Target, a nuclear transport factor 2 family protein from Bacteroidota: MRTTKEVWEHHCIAFANANIDDVMFDFADDAIYVTTNKVIKGKENIYKQYDNHFKSLEVGSTSKIVSETIEGEIVFFEWTADTPSIYIADGVDTFVIRDGFIVAQTVRGTVISKVK

Starting binder, a nanobody: QVQLVESGGGLVQAGGSLRLSCAASGRSISDFLMAWFRQAPGKEREFVAAVTSGDKIYYADSVKGRFTISRDNAKNTVFLQMNSLKPEDTAVYYCAAEEEVDVSDPGERENYWGQGTQVTVSS

Predicted starting complex, target first:
Amino acid sequence: MRTTKEVWEHHCIAFANANIDDVMFDFADDAIYVTTNKVIKGKENIYKQYDNHFKSLEVGSTSKIVSETIEGEIVFFEWTADTPSIYIADGVDTFVIRDGFIVAQTVRGTVISKVK
Amino acid sequence: QVQLVESGGGLVQAGGSLRLSCAASGRSISDFLMAWFRQAPGKEREFVAAVTSGDKIYYADSVKGRFTISRDNAKNTVFLQMNSLKPEDTAVYYCAAEEEVDVSDPGERENYWGQGTQVTVSS
Repeated sequence: MRTTKEVWEHHCIAFANANIDDVMFDFADDAIYVTTNKVIKGKENIYKQYDNHFKSLEVGSTSKIVSETIEGEIVFFEWTADTPSIYIADGVDTFVIRDGFIVAQTVRGTVISKVK
Repeated sequence: QVQLVESGGGLVQAGGSLRLSCAASGRSISDFLMAWFRQAPGKEREFVAAVTSGDKIYYADSVKGRFTISRDNAKNTVFLQMNSLKPEDTAVYYCAAEEEVDVSDPGERENYWGQGTQVTVSS
């Protein structure tokens, strides 16, 4: 059974490779994805979120994890993104990792649009 | 509808200062993320600074410590104080008013842009 840190490290590699099947391997079947205005329940629905993200990546996009904290079941991390069309300075996520899988993810970040 | 008009651009020697203004009409700037962007000839438009409706402030690394964004909701105006100007700061500077949108749920959004003001920094 994978530890919290092992799941986090695998997930970072899978996400960096834009490997949707490998990213989704880390999620529990009944995981939830929580954002400011909605809760997405279940691995199949979370798949759609990640699928949309990877399909929308622009050439020349960069992102960077600027801090991470791992404590017990929790991974808290902050990130930035800089793409041709948007800038995000204040990205923040939390993962809850239990029994070798992500059972919950939260996401927040303010989008600054570079285009009309 | 929101109308944005930038002013305060001009020619300045390296090391000098300028203060840009962006006057808004139509709606209150207090409802928006207010941002400055710049574009030099042959380059992509780049982020300079932003202030959210909640007064959180962001700067591009290239201007941090030299530029200060502020807003005056009573005057419906946002400012960019530019100090220690360098030739690489030469650009057209644009003001934008943006509806705040979260990364995980971008939705529809309103964006408004000014016409731009030229800043030229000579060596």

The site centered on the target's C-terminal stretch, Gly109 to Lys116. The nanobody's Leu33, Phe37 and Phe47 gathered around target Ile112, its Tyr58 met target Ala89 and Asp90, and its CDR3 loop reached from target Ser113 across to Trp79 and Thr35. Numbering is sequential along each chain and follows no antibody scheme. All structures and effects described here came from computation, not from experiment.

## Step 1: Ser104→Ile

Here is what Ser104→Ile did to this binder: it raised predicted affinity. In CDR3, serine had touched only target Thr35, whereas isoleucine also reached Tyr33, Lys38 and Gln49. The larger nonpolar side chain probably filled this patch better, outweighing hydrogen bonds lost to the target backbone at Gly109 and Val111. The variant became the incumbent, the design on which further replacements were built.

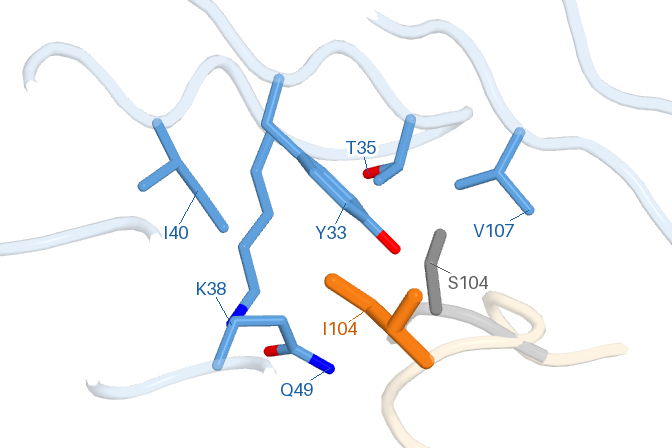
Ser104→Ile, with the old side chain gray, the new one orange, and target residues including Tyr33, Thr35, Lys38 and Gln49 blue. Each close-up shows one of several predicted models, with close polar atoms joined by dashes; a bond that most other predictions lack is treated as absent in the text.

## Step 2: Glu98→Tyr

As a result of Glu98→Tyr, much predicted affinity was lost. Glu98 in CDR3 had rested against target Ser113 and hydrogen-bonded to its backbone. The variant could not be placed reliably on the target, so a poor fit of the bulky ring was only a possible explanation. Glutamate stayed.

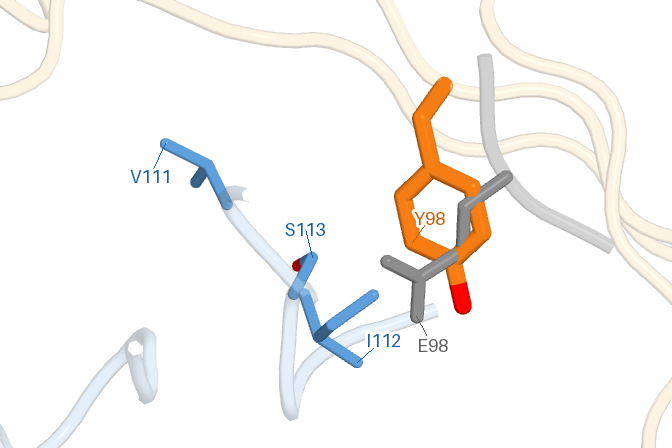
Glu98→Tyr beside target Val111, Ile112 and Ser113.

## Step 3: Tyr58→Ala/Asp105→Asn

Against the incumbent, the Tyr58→Ala/Asp105→Asn variant lost heavily on predicted affinity and was dropped. Tyr58 in CDR2 had covered target Ala89, Asp90 and Thr110, while Asp105 in CDR3 had formed a salt bridge with target Lys38. No trustworthy arrangement of the new complex emerged. Removing the ring, the charge or both could have been responsible.

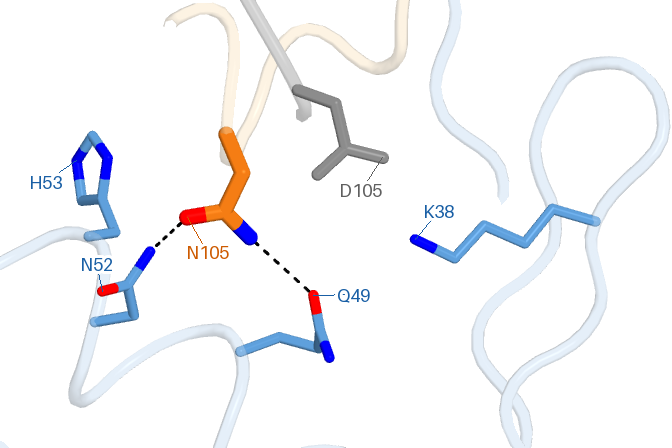
Asp105→Asn near target Lys38, Gln49, Asn52 and His53.

## Step 4: Ile104→Thr

With Ile104→Thr, the binder was expected to bind worse. Threonine still touched target Tyr33 and Thr35 and added Val107, but it no longer lay against Lys38, and binder Asp105 lost its salt bridge to that lysine. A smaller, more polar side chain apparently supported this part of the loop less well, so isoleucine remained.

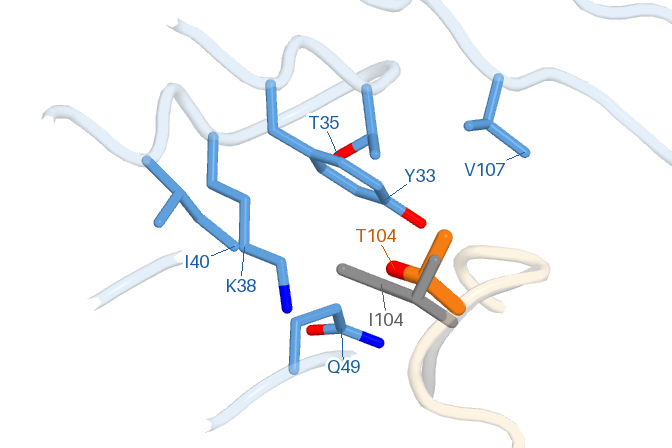
Ile104→Thr among target Tyr33, Thr35, Lys38, Gln49 and Val107.

## Step 5: Arg109→Met

Relative to the incumbent, Arg109→Met seemed to leave modelled complex formation about the same. Arginine in CDR3 had leaned on target Ser113. Methionine added target Val111, a natural partner for a nonpolar chain, but binder Leu33 came away from target Ile112. These changes may have offset each other, and the replacement was not adopted.

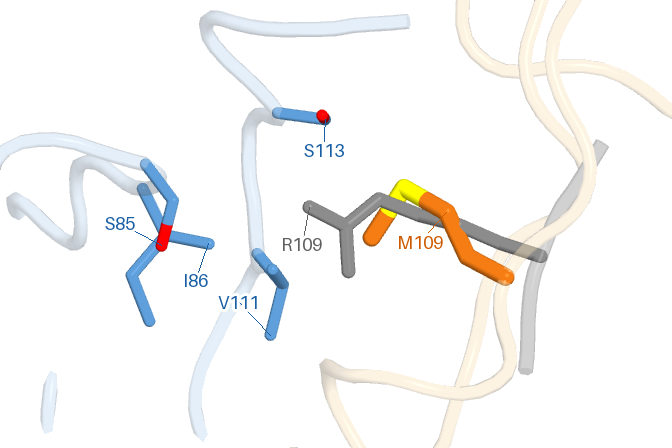
Arg109→Met with target Ser85, Ile86, Val111 and Ser113.

## Step 6: Asp102→Trp

The effect of Asp102→Trp was to lower predicted affinity. This CDR3 aspartate had hydrogen-bonded to target Thr35 and the backbone of Asn37. Tryptophan instead lay against target Thr36, Arg108 and Gly109. Although neighboring binder residues gained backbone hydrogen bonds, bulk seemed a poor substitute for the small polar anchor, and the incumbent stood.

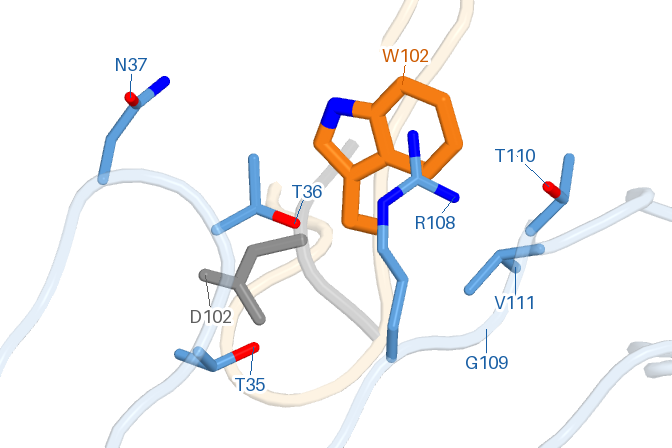
Asp102→Trp near target Thr35, Thr36, Asn37, Arg108 and Gly109.

## Step 7: Tyr58→Phe

As a result of Tyr58→Phe, predicted affinity was gained. Removing the hydroxyl cost a hydrogen bond to target Asp90, but the ring held on to Ala89, Asp90 and Thr110 and now reached Ile112. Binder Lys56 also settled against target Asp90. The ring's packing thus appeared to matter more than its hydrogen bond, and Phe58 was carried forward.

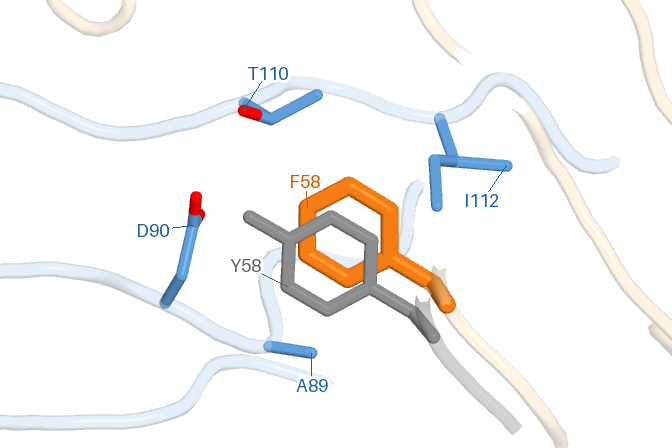
Tyr58→Phe with target Ala89, Asp90, Thr110 and Ile112.

## Step 8: Gly107→Tyr/Arg109→Leu

Against the incumbent, the Gly107→Tyr/Arg109→Leu variant won on predicted affinity. In CDR3, glycine had lacked a lasting partner, whereas tyrosine touched target Ser56, Ser85 and Ile86 and hydrogen-bonded to Glu58. Leucine preserved arginine's contact with target Ser113, though not the hydrogen bond arginine had by then formed. Both replacements were kept, but this step could not divide the credit.

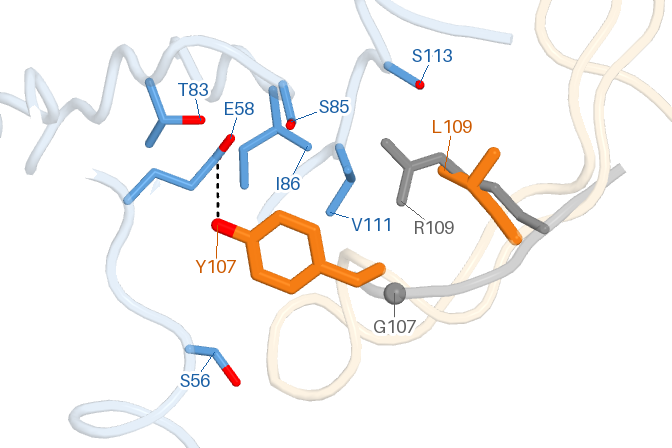
Gly107→Tyr/Arg109→Leu near target Ser56, Glu58, Ser85, Ile86 and Ser113.

## Step 9: Glu98→Gly/Ile104→Gly

Once Glu98→Gly/Ile104→Gly was made, the binder was predicted to bind far worse. Binder position 98 let go of target Ile112 and Ser113. Position 104 lost its packing on target Tyr33, Thr35 and Gln49, leaving only a hydrogen bond from its own backbone to Gln49. The glycines may also have loosened the loop, and neither was retained.

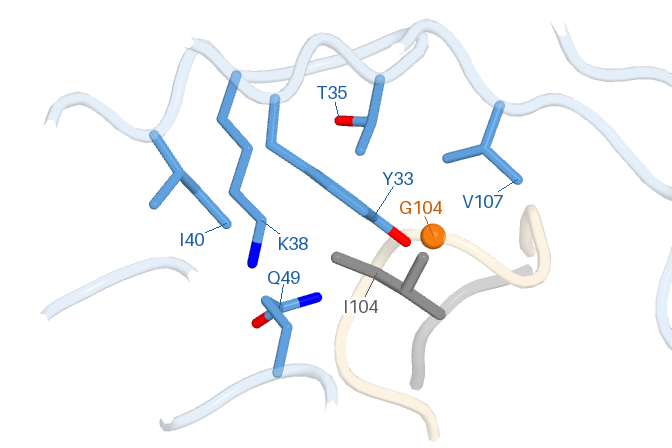
Ile104→Gly beside target Tyr33, Thr35 and Gln49.

## Step 10: Asp102→Thr/Tyr107→Gln

Relative to the incumbent, Asp102→Thr/Tyr107→Gln strongly disfavored modelled complex formation. Threonine touched target Thr35 but lacked aspartate's hydrogen bonds to Thr35 and Asn37. Glutamine merely grazed target Ser56, where tyrosine had made broader contact. The missing bonds echoed step 6, although neither replacement was isolated here. Both were discarded.

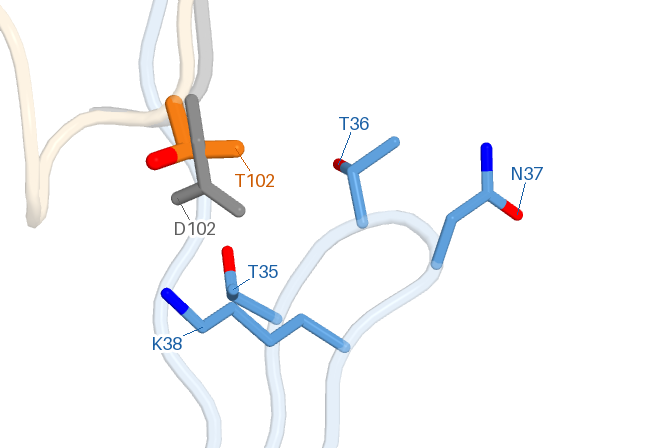
Asp102→Thr with target Thr35, Thr36, Asn37 and Lys38.

## Step 11: Glu98→Asn

Here is what Glu98→Asn did: it kept predicted affinity roughly unchanged. Asparagine gave up contact with target Ile112 but preserved the hydrogen bond to the backbone of Ser113. This suggested that a negative charge was dispensable as long as a polar group met that backbone. The incumbent kept its glutamate.

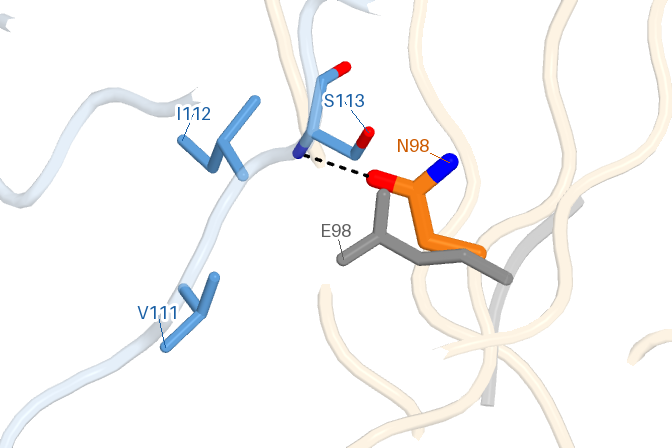
Glu98→Asn alongside target Val111, Ile112 and Ser113.

## Step 12: Ile104→His

Through Ile104→His, a great deal of predicted affinity was lost. Histidine hydrogen-bonded to target Tyr33 and touched Gln49 and Val107, but it left Thr35, and binder Asp102 lost its bond to the target's Asn37 backbone. A flat, polar ring probably fitted less well than the aliphatic isoleucine, which stayed.

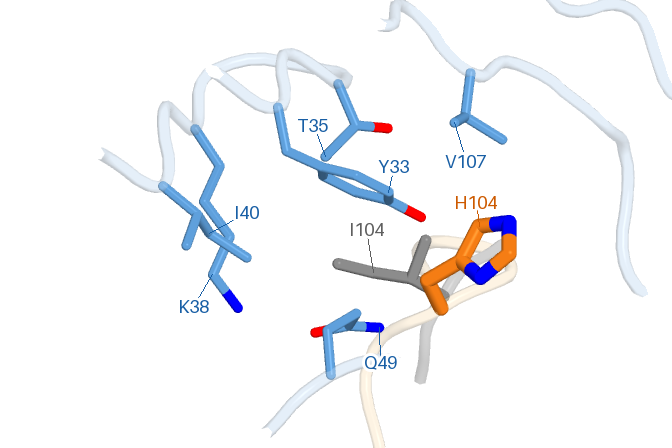
Ile104→His among target Tyr33, Thr35, Gln49 and Val107.

## Step 13: Lys56→His/Val101→Met

The Lys56→His/Val101→Met variant lost to the incumbent on predicted affinity by a wide margin and was set aside. Lys56 in CDR2 had formed a salt bridge with target Asp90, while the shorter, mostly neutral histidine found no stable partner. In CDR3, methionine touched target Val111 as valine had. The broken salt bridge was a plausible cause, but a cost from methionine could not be excluded.

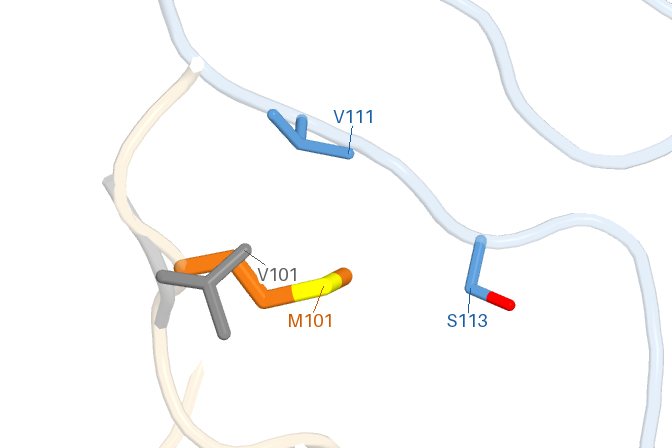
Val101→Met next to target Val111 and Ser113.

## Step 14: Tyr107→Ala

With Tyr107→Ala, the binder was expected to bind better. Alanine kept none of tyrosine's contacts with target Ser56, Glu58, Ser85 and Ile86, although binder Leu109 now reached target Val111. The contacts did not readily explain the gain; perhaps a small residue let the loop settle more comfortably. Ala107 entered the incumbent.

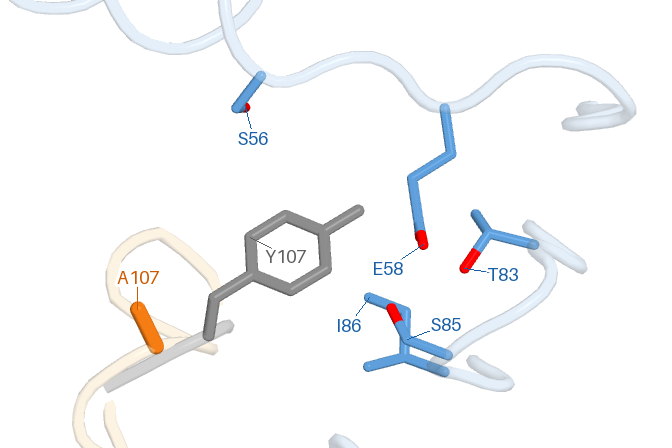
Tyr107→Ala near target Ser56, Glu58, Ser85 and Ile86.

## Step 15: Glu98→Leu

Relative to the incumbent, Glu98→Leu seemed to disfavor modelled complex formation. Leucine lay against target Ile112 and Ser113, but its side chain could not hydrogen-bond to the Ser113 backbone. Binder Leu109 also lost its hold on target Val111 and Ser113. Since the similarly sized asparagine had been tolerated, polarity was the likely difference. Glu98 remained.

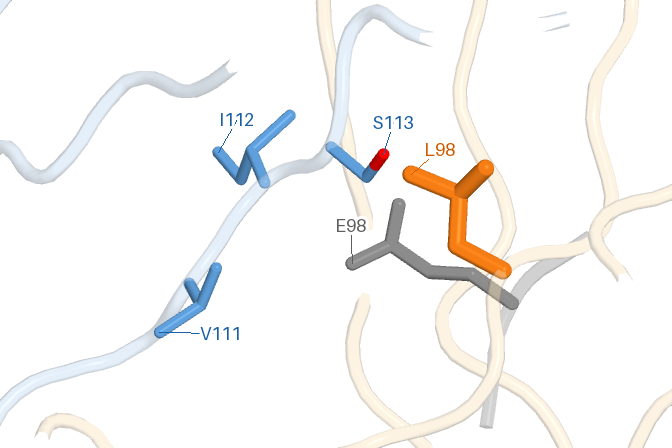
Glu98→Leu with target Val111, Ile112 and Ser113.

## Step 16: Glu98→Ile/Leu109→Thr

What Glu98→Ile/Leu109→Thr did to this binder was lower its predicted affinity. Isoleucine touched target Ser113 without glutamate's hydrogen bond, and threonine gave up leucine's contacts with target Val111 and Ser113. Binder Asn111 picked up a bond to the Ser113 backbone, apparently too little to compensate. Either replacement could have contributed, and neither was kept.

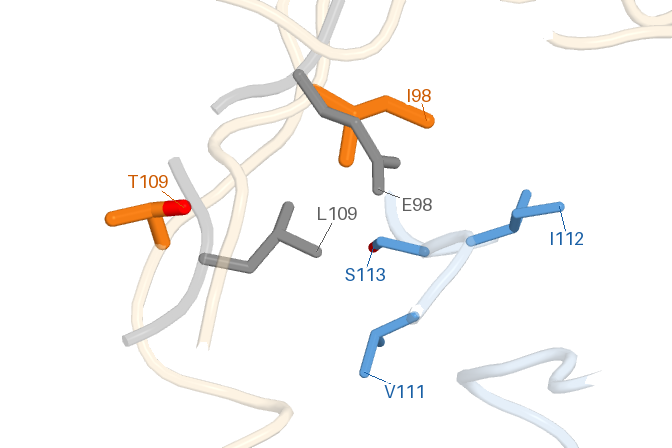
Glu98→Ile/Leu109→Thr beside target Val111, Ile112 and Ser113.

## Step 17: Asp105→Pro

As a result of Asp105→Pro, predicted affinity fell sharply. The salt bridge to target Lys38 vanished, and proline made no persistent contact in its place. Binder Asp102 also traded its bond to target Asn37 for bonds to Thr36, suggesting that proline's rigid backbone had reshaped the loop. Aspartate was retained.

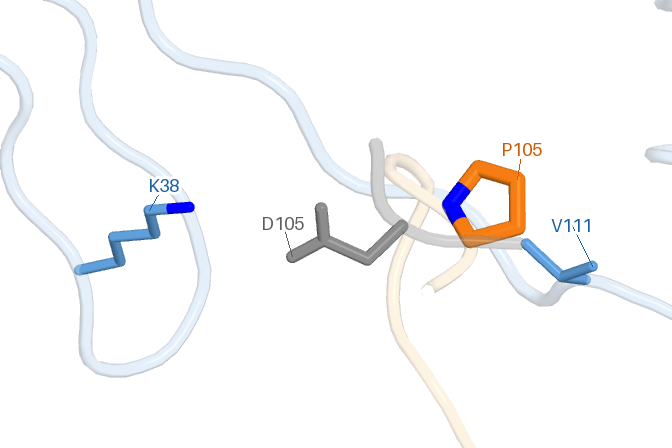
Asp105→Pro with target Lys38 and Val111.

## Step 18: Asn111→Asp

Against the incumbent, the Asn111→Asp variant lost on predicted affinity. This CDR3 asparagine had hydrogen-bonded to target Ser113 and the backbone of Val115, and aspartate kept only the Ser113 bond. An amide can donate a hydrogen bond where a carboxylate cannot, which may explain the difference. The incumbent was unchanged.

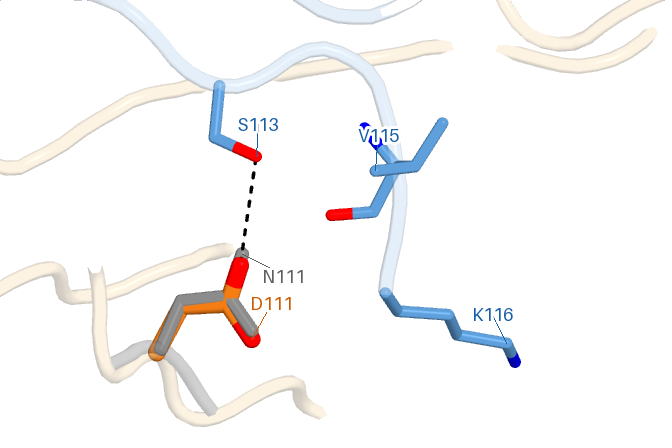
Asn111→Asp near target Ser113, Val115 and Lys116.

## The resulting design

The best design overall carried Tyr58→Phe/Ser104→Ile/Gly107→Ala/Arg109→Leu. It was predicted to bind far better than the starting nanobody, with a confidently modelled interface.

Final sequence: QVQLVESGGGLVQAGGSLRLSCAASGRSISDFLMAWFRQAPGKEREFVAAVTSGDKIFYADSVKGRFTISRDNAKNTVFLQMNSLKPEDTAVYYCAAEEEVDVIDPAELENYWGQGTQVTVSS

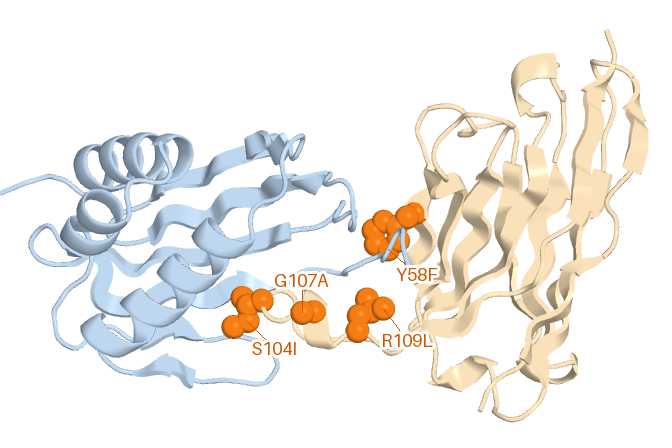
The whole final complex, with the target pale blue, the binder pale orange and side chains that differ from the start as orange spheres.

The predictions favored nonpolar packing at two binder positions in particular: isoleucine at 104, against target Tyr33, Thr35 and Gln49, and phenylalanine at 58, over target Ala89, Asp90, Thr110 and Ile112. Binder Val103 lay against target Trp79 and its neighbors, while framework Phe37, Phe47 and Trp113 lined the target's C-terminal stretch, though none of these was varied. At binder position 107, alanine did better than tyrosine despite touching less. Leucine at 109 covered target Val111 and Ser113, but its benefit was never isolated.

Around this packing, the predictions favored specific polar groups on the binder: glutamate or asparagine at 98 for the target's Ser113 backbone, aspartate at 102 for target Thr35 and Asn37, and asparagine at 111 for target Ser113 and Val115. They also supported keeping the salt bridges from binder Lys56 to target Asp90 and from binder Asp105 to target Lys38, although that evidence came from paired replacements or a proline.

The predictions weighed against nonpolar or aromatic residues at binder position 98, tryptophan at 102, small or polar residues at 104, proline at 105 and aspartate at 111.